# Editing a nanobody against pyruvate carboxylase subunit B

The nanobody covers a surface of pyruvate carboxylase subunit B made of short strands and neighboring loops, where exposed hydrophobic side chains lie among charged ones. All structures and binding outcomes here are computed, not measured.

Target sequence: MTKENGNEIAVKSTMPGIIIKIMVKVGEKVNEGDVTAILESMKMENDVKSPISGKVTRIFVKEDDTVNLDDILMIIKS

Starting nanobody: EVQLVESGGGLVQAGGSLRLSCVASGIDVSKSALAWYRQPPGNERDWVATIDKDRTHYADSVKGRFTVSRDNAKNTLYLQMNSLEPEDTATYYCWDYDNLIWGQGTLVTVSS

Structure prediction before any mutation:
Amino acid sequence: MTKENGNEIAVKSTMPGIIIKIMVKVGEKVNEGDVTAILESMKMENDVKSPISGKVTRIFVKEDDTVNLDDILMIIKS
Amino acid sequence: EVQLVESGGGLVQAGGSLRLSCVASGIDVSKSALAWYRQPPGNERDWVATIDKDRTHYADSVKGRFTVSRDNAKNTLYLQMNSLEPEDTATYYCWDYDNLIWGQGTLVTVSS
Repeated sequence: MTKENGNEIAVKSTMPGIIIKIMVKVGEKVNEGDVTAILESMKMENDVKSPISGKVTRIFVKEDDTVNLDDILMIIKS
Repeated sequence: EVQLVESGGGLVQAGGSLRLSCVASGIDVSKSALAWYRQPPGNERDWVATIDKDRTHYADSVKGRFTVSRDNAKNTLYLQMNSLEPEDTATYYCWDYDNLIWGQGTLVTVSS
């Protein structure tokens, strides 16, 4: 029985903060290391990068959302 | 070894309800980021719902009808499906975002 179908990879917040900007949209192809979102923590902007190359399939957050460490921001299908 | 085993699928009439279970071993469901996906016959696997800590997210097509939840004592993820429609017919899978593991799937058939 084939149980494998492409993986659904979570892009997670690396720290508590506020989403300043979403740099991608659903359906967009990204490469590993591409900036997907910008997060403000302690008055500094921090890039949240894609951990893998793939297609953005879902975005769970929007600008001005508060996030905590390891909150899922969006899903990349590889 | 991480393992996810789905159950609870079957044949149900439109308008009916089912509760799917995903029993986990090798992880702590209470601390895990987990999801339900489904694969309709002849189609790609589609996202259904995600639970991550106390945050839940649902596909637009299932909002108000499906509820994802956990029973930490049983180390089990649930999907309560109400008001089922023929378009909900699919094999349902649970997914572990952290360990990158799929379950084997459980088939749900909704007849009109």

Numbering is sequential along each chain and follows no antibody scheme. At the start, the binder's CDR2 lies against target Phe60, Asp71 and Ile72, while CDR3 runs along the target strand around Glu8 and reaches Ile75. Each step makes one edit to the running best, initially this starting design.

## Step 1: A33V

Binder Ala33, in CDR1, only grazes target Lys12 and Ile72. A33V is likely a setback for binding and is dropped. The larger valine does pack against Ile72, so the contacts do not explain the loss.

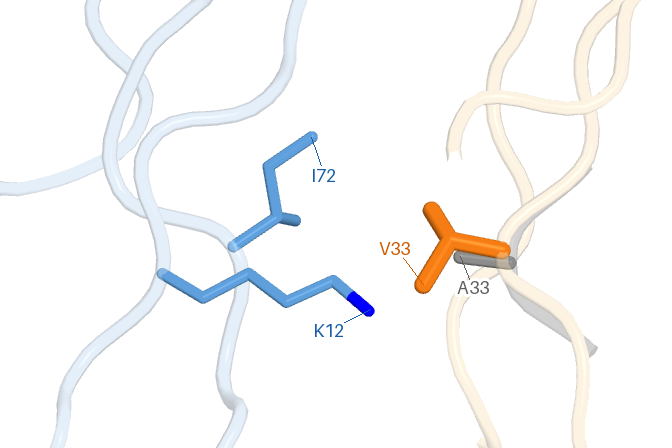
A33V beside target Lys12 and Ile72, with the old side chain gray, the new one orange and target residues blue. In every panel, a dashed line is a polar contact in that particular model; the text goes by what most predictions agree on, which may be fewer bonds.

## Step 2: W95Y

Binder Trp95, in CDR3, rests on target Asn7 and Glu8 and hydrogen-bonds to the Glu8 backbone. According to the prediction, the W95Y variant binds better than the running best, and it takes over that role. Tyrosine gives up Asn7 but keeps both interactions with Glu8. Its smaller ring may fit more comfortably while still offering a hydrogen-bond donor.

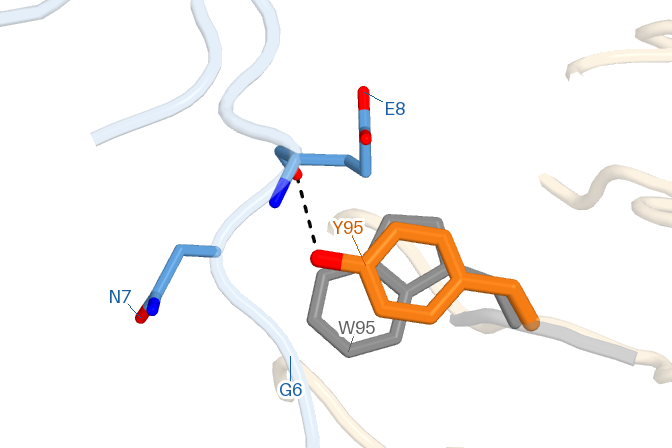
W95Y with target Gly6, Asn7 and Glu8.

## Step 3: Y95L

The binder's new Tyr95 packs against target Glu8 and bonds to its backbone. Y95L seems to diminish affinity in the model, so tyrosine stays. Leucine still touches Glu8 but has no polar group for the hydrogen bond. That loss probably outweighs a bond gained between binder Arg55 and the target's Ile72 backbone.

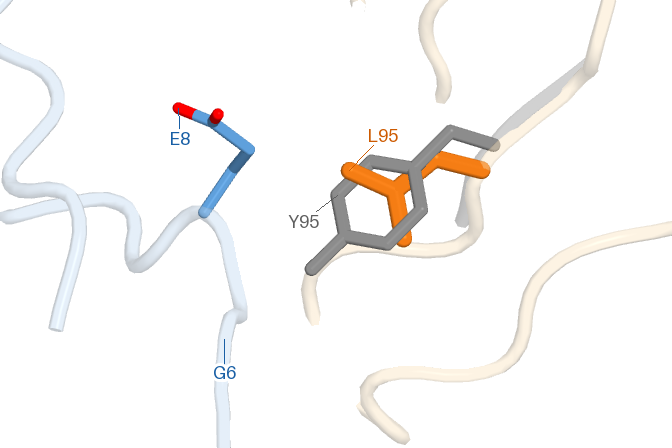
Y95L with target Gly6 and Glu8.

## Step 4: T50Y

Binder Thr50, in CDR2, sits against target Phe60. The predicted effect of T50Y on binding is strongly detrimental, and the edit is discarded. Tyrosine reaches both Phe60 and Ile72, and binder Glu44 gains a salt bridge to target Lys77. However, binder Asp52 loses its packing and hydrogen bond with Ile72, which suggests that the ring crowds out a more useful neighbor.

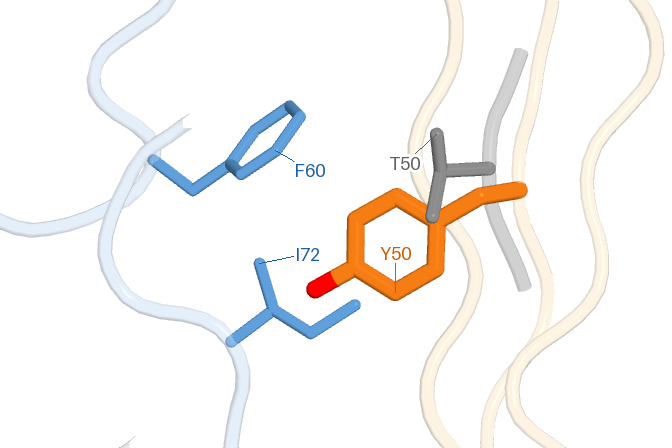
T50Y with target Phe60 and Ile72.

## Step 5: R55L

Binder Arg55, in CDR2, lies against target Asp71, forms a salt bridge with it and hydrogen-bonds to the target's Thr66 backbone. Relative to the running best, R55L gives a roughly equivalent predicted binder, and arginine is retained. Leucine only brushes Asp71, so the arginine's polar contacts appear to add little.

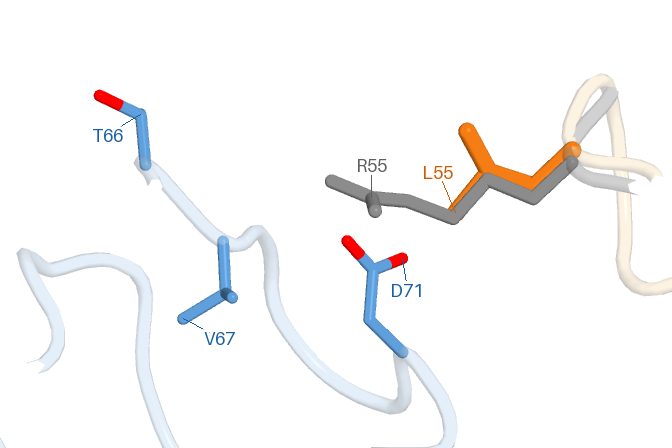
R55L with target Thr66, Val67 and Asp71.

## Step 6: H57W

Binder His57, also in CDR2, packs against target Phe60. Introducing H57W raises the predicted affinity, and the variant becomes the running best. Tryptophan keeps Phe60 and extends to Ile72. Its broad ring probably buries more of this hydrophobic patch, and unlike Tyr50 it leaves the binder's Asp52 contacts in place.

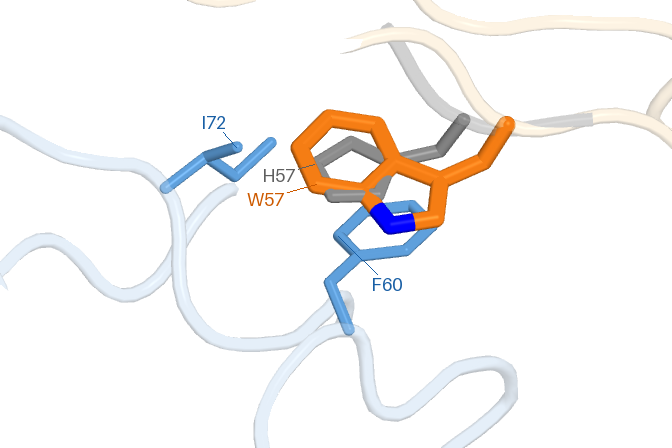
H57W with target Phe60 and Ile72.

## Step 7: Y97R

Binder Tyr97, in CDR3, lies across target Glu8, Ala10, Ile72 and Ile75. Y97R is likely a major setback for binding and is rejected. The model cannot place this variant on the target with confidence. A flexible, charged side chain is plausibly a poor match for this largely nonpolar site, even with Glu8 nearby.

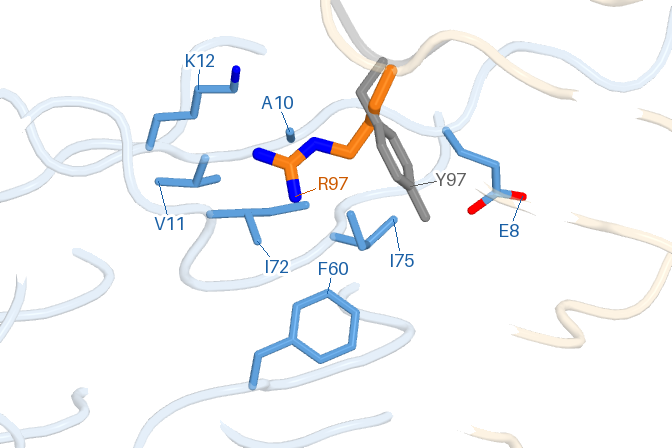
Y97R laid onto the earlier design's pose, with target residues including Glu8, Ala10, Ile72 and Ile75.

## Step 8: R55K

In the current running best, binder Arg55 pairs with target Asp71 and hydrogen-bonds to the target's Ile72 backbone. According to the prediction, the R55K variant binds about as well, so it is not adopted. Lysine preserves the salt bridge without the backbone bond, which appears dispensable.

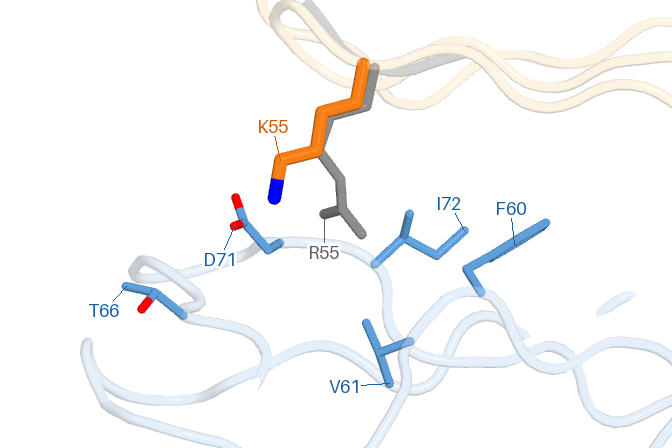
R55K with target residues including Thr66, Asp71 and Ile72.

## Step 9: R55Y

This edit replaces the same binder arginine, the partner of target Asp71 and the Ile72 backbone, with an aromatic residue. R55Y seems to diminish affinity sharply in the model and is set aside. No reliable pose emerges. Lost charge is an unlikely cause, since leucine is tolerated; the long, rigid ring may not fit.

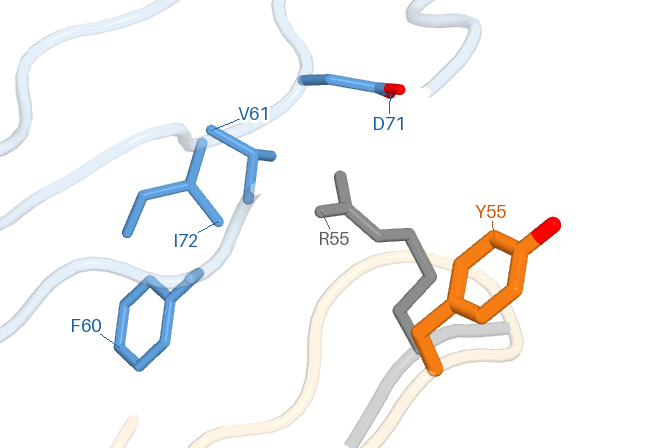
R55Y laid onto the earlier design's pose, with target Phe60, Val61, Asp71 and Ile72.

## Step 10: D52L

Binder Asp52, in CDR2, packs against target Ile72 and hydrogen-bonds to its backbone, close to the like-charged target Asp71. The computed effect of D52L on binding is severely detrimental, so aspartate stays. Leucine keeps the packing but cannot make the bond. Binder Lys53 also loses its bond to the target's Leu69 backbone, and binder Tyr97 leaves Ile72. Aspartate's anchoring role seems to outweigh any charge repulsion.

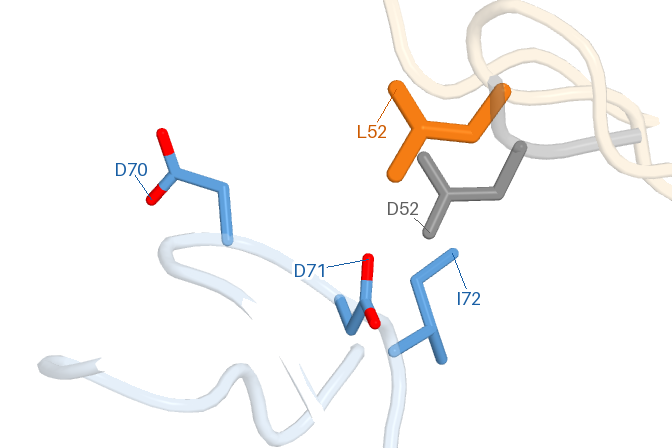
D52L with target Asp70, Asp71 and Ile72.

## Step 11: Y97M

Binder Tyr97 spans target Glu8 and Ala10 on one side and Ile72 and Ile75 on the other. Relative to the running best, Y97M gives a far poorer predicted binder and is dropped. Methionine reaches only the isoleucines. Binder Tyr37 loses its hydrogen bond to Glu8, Asp52 its bond to Ile72, and Trp57 its packing on Ile72. Hydrophobicity alone seems insufficient without the ring's breadth.

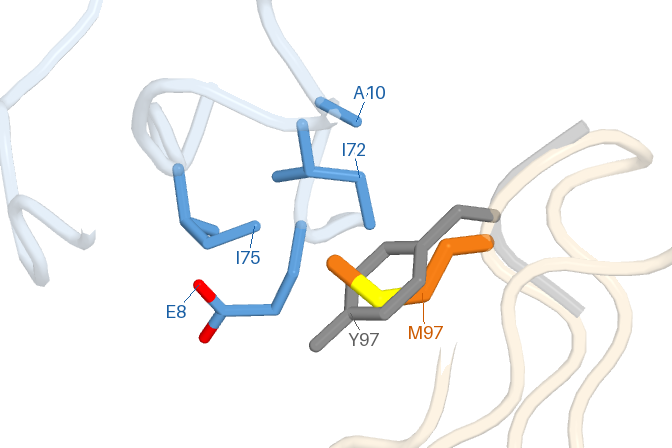
Y97M with target Glu8, Ala10, Ile72 and Ile75.

## Step 12: Y95N

Binder Tyr95 holds target Glu8 through packing and a backbone hydrogen bond. Introducing Y95N greatly lowers the predicted affinity, and the running best is unchanged. Asparagine makes no stable contact with the target. It can donate hydrogen bonds but is probably too short to reach.

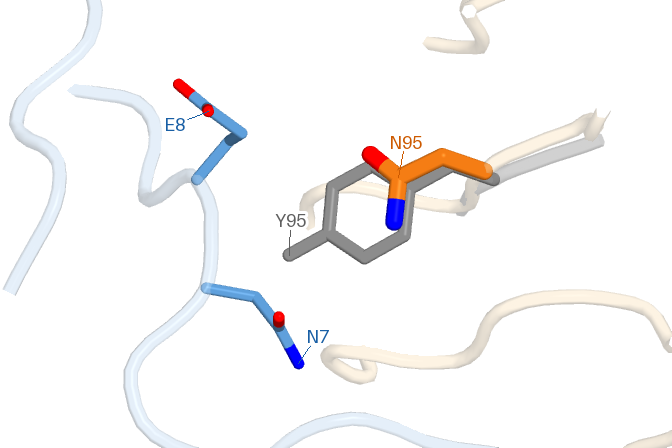
Y95N with target Asn7 and Glu8.

## Step 13: D52Y

Here an aromatic ring replaces binder Asp52, which touches target Ile72 and bonds to its backbone. D52Y is likely a large setback for binding and is discarded. Tyrosine packs against target Asp71 and Ile72 without that bond. Binder Trp47 loses target Phe60, Lys53 its bond to target Leu69, and Arg55 its salt bridge, suggesting that the added bulk unseats this side of the interface.

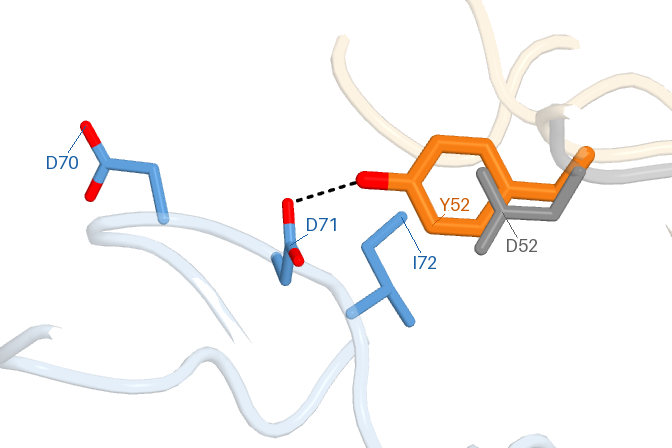
D52Y with target Asp70, Asp71 and Ile72, the old binder laid onto the new pose.

## Step 14: Y97D

This edit puts an acid in place of binder Tyr97, which covers target Glu8, Ala10, Ile72 and Ile75. According to the prediction, the Y97D variant binds far worse than the running best, so tyrosine remains. The pose becomes too uncertain to read contacts from. Aspartate would presumably leave the nonpolar surface uncovered and bring negative charge near Glu8.

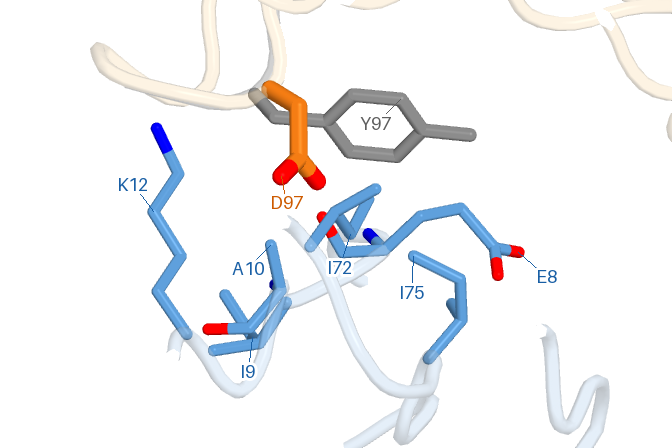
Y97D laid onto the earlier design's pose, with target residues including Glu8, Ala10, Ile72 and Ile75.

## Step 15: D52I

Binder Asp52, bonded to the target's Ile72 backbone beside Asp71, is exchanged for a branched hydrophobic residue. D52I seems to diminish affinity steeply in the model and is rejected. Isoleucine packs against target Phe60 and Ile72, but the binder shifts. Its Lys53 bond to Leu69, Arg55 salt bridge and Trp57 contact with Ile72 all disappear. Again, packing apparently cannot replace the aspartate's hydrogen bond.

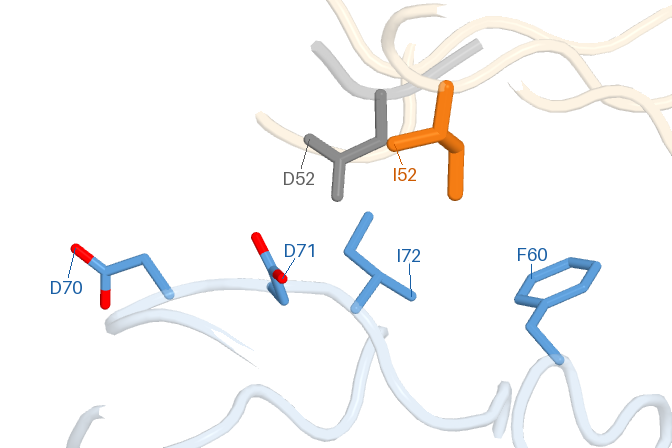
D52I with target Phe60, Asp70, Asp71 and Ile72.

## Step 16: R55H

Binder Arg55 still engages target Asp71 and the Ile72 backbone. The predicted effect of R55H on binding is about neutral, and arginine is kept. Histidine has no persistent target contact, so this position seems to need none. Its smaller ring may avoid whatever troubles tyrosine.

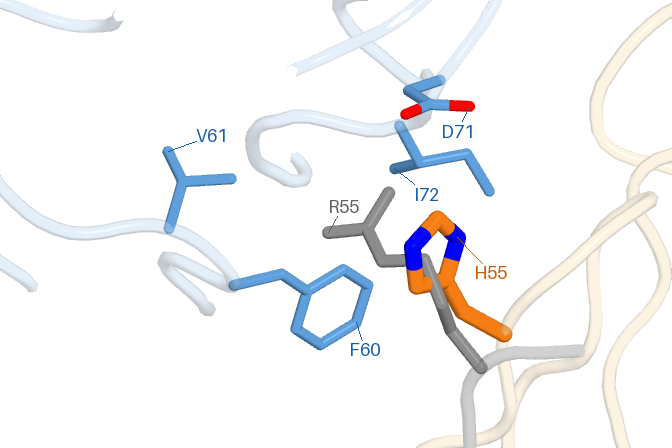
R55H with target Phe60, Val61, Asp71 and Ile72.

## Step 17: L100P

Binder Leu100, in CDR3, rests against target Ile9. Relative to the running best, L100P gives a better predicted binder and is carried forward. Proline packs against target Gly6 instead, and their backbones form a hydrogen bond. Binder Tyr95 also reaches Gly6, while binder Arg45 gains a salt bridge to target Glu4 and binder Trp102 pairs backbones with Glu4. Proline's rigidity may shape CDR3 to receive the target's N-terminal segment.

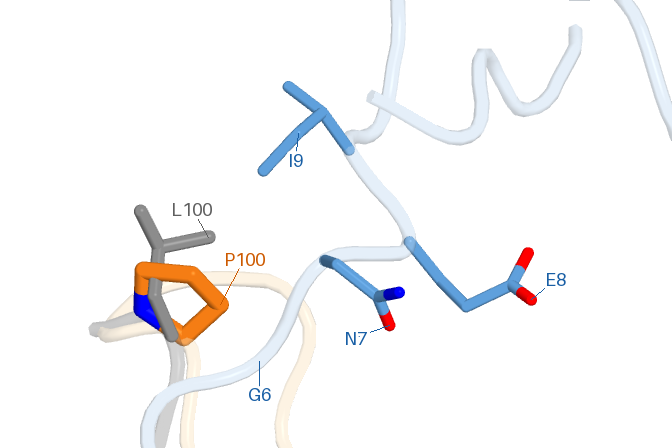
L100P with target Gly6, Asn7, Glu8 and Ile9.

## Step 18: Y95V

Binder Tyr95 now packs against target Gly6 as well as Glu8, and still bonds to the Glu8 backbone. Introducing Y95V lowers the predicted affinity drastically, so it is dropped. Valine has no lasting target contact. Binder Tyr37 loses its bond to Glu8, and binder Trp102 its packing on target Glu4 and Gly6. The short side chain probably leaves this segment unsupported.

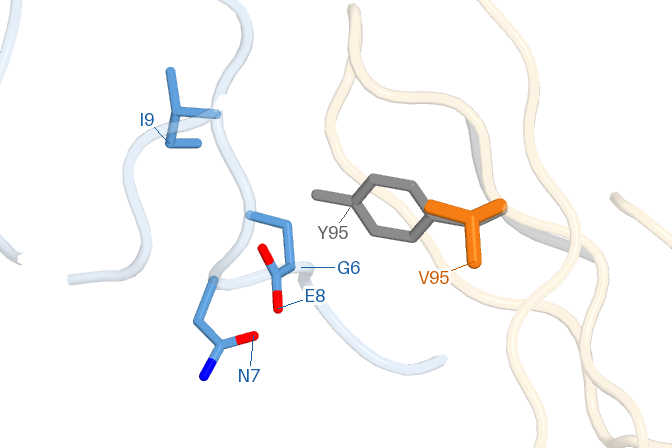
Y95V with target Gly6, Asn7, Glu8 and Ile9.

## Step 19: Y95N

Asparagine again replaces binder Tyr95, the partner of target Gly6 and Glu8, this time with Pro100 present. Y95N is likely a severe setback for binding and is not kept. Asparagine holds no consistent contact, and binder Pro100 and Trp102 both lose Gly6. The contacts gained with proline appear to depend on a long side chain at 95.

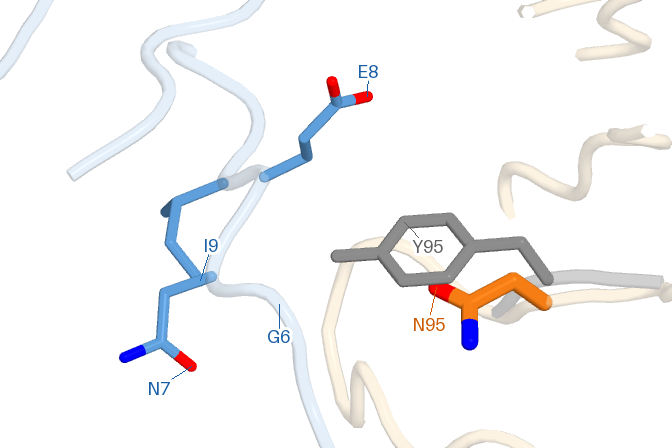
Y95N with target Gly6, Asn7, Glu8 and Ile9.

## The final design

The overall best combines W95Y, H57W and L100P. It is predicted to bind far better than the starting nanobody, and its interface is modelled with confidence.

Final nanobody: EVQLVESGGGLVQAGGSLRLSCVASGIDVSKSALAWYRQPPGNERDWVATIDKDRTWYADSVKGRFTVSRDNAKNTLYLQMNSLEPEDTATYYCYDYDNPIWGQGTLVTVSS

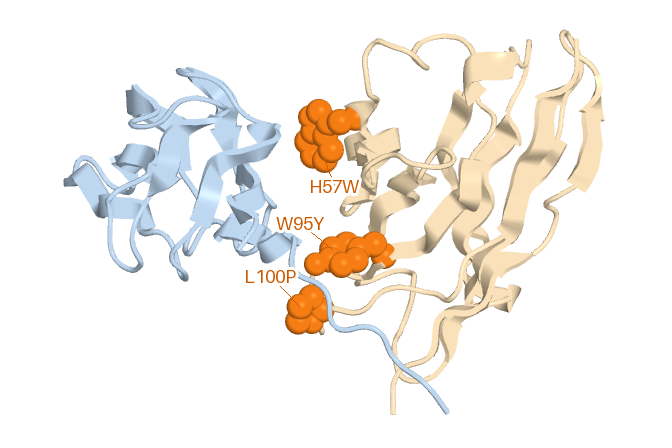
The final complex, with the target pale blue, the binder pale orange and side chains that differ from the start as orange spheres.

## What this target wants from a binder

The predictions favor aromatic cover over the target's hydrophobic surface. Binder Trp57 bridges target Phe60 and Ile72, and binder Tyr97 spans from Glu8 to Ile75; methionine and charged replacements at 97 all fare much worse.

They also favor hydrogen bonds to the target's backbone. Binder position 52 does best with a small polar aspartate bonded to Ile72, despite the nearby Asp71. Position 95 calls for a long aromatic donor that reaches Glu8, with tyrosine ahead of tryptophan. Proline at 100 is preferred to leucine and brings backbone pairing with the target's N-terminal segment.

The salt bridge from binder position 55 appears optional, as leucine, lysine and histidine all serve about as well as arginine. The choices the predictions disfavor are tyrosine at 50 or 55, valine at 33, larger hydrophobic residues at 52, and leucine or, especially, short side chains at 95.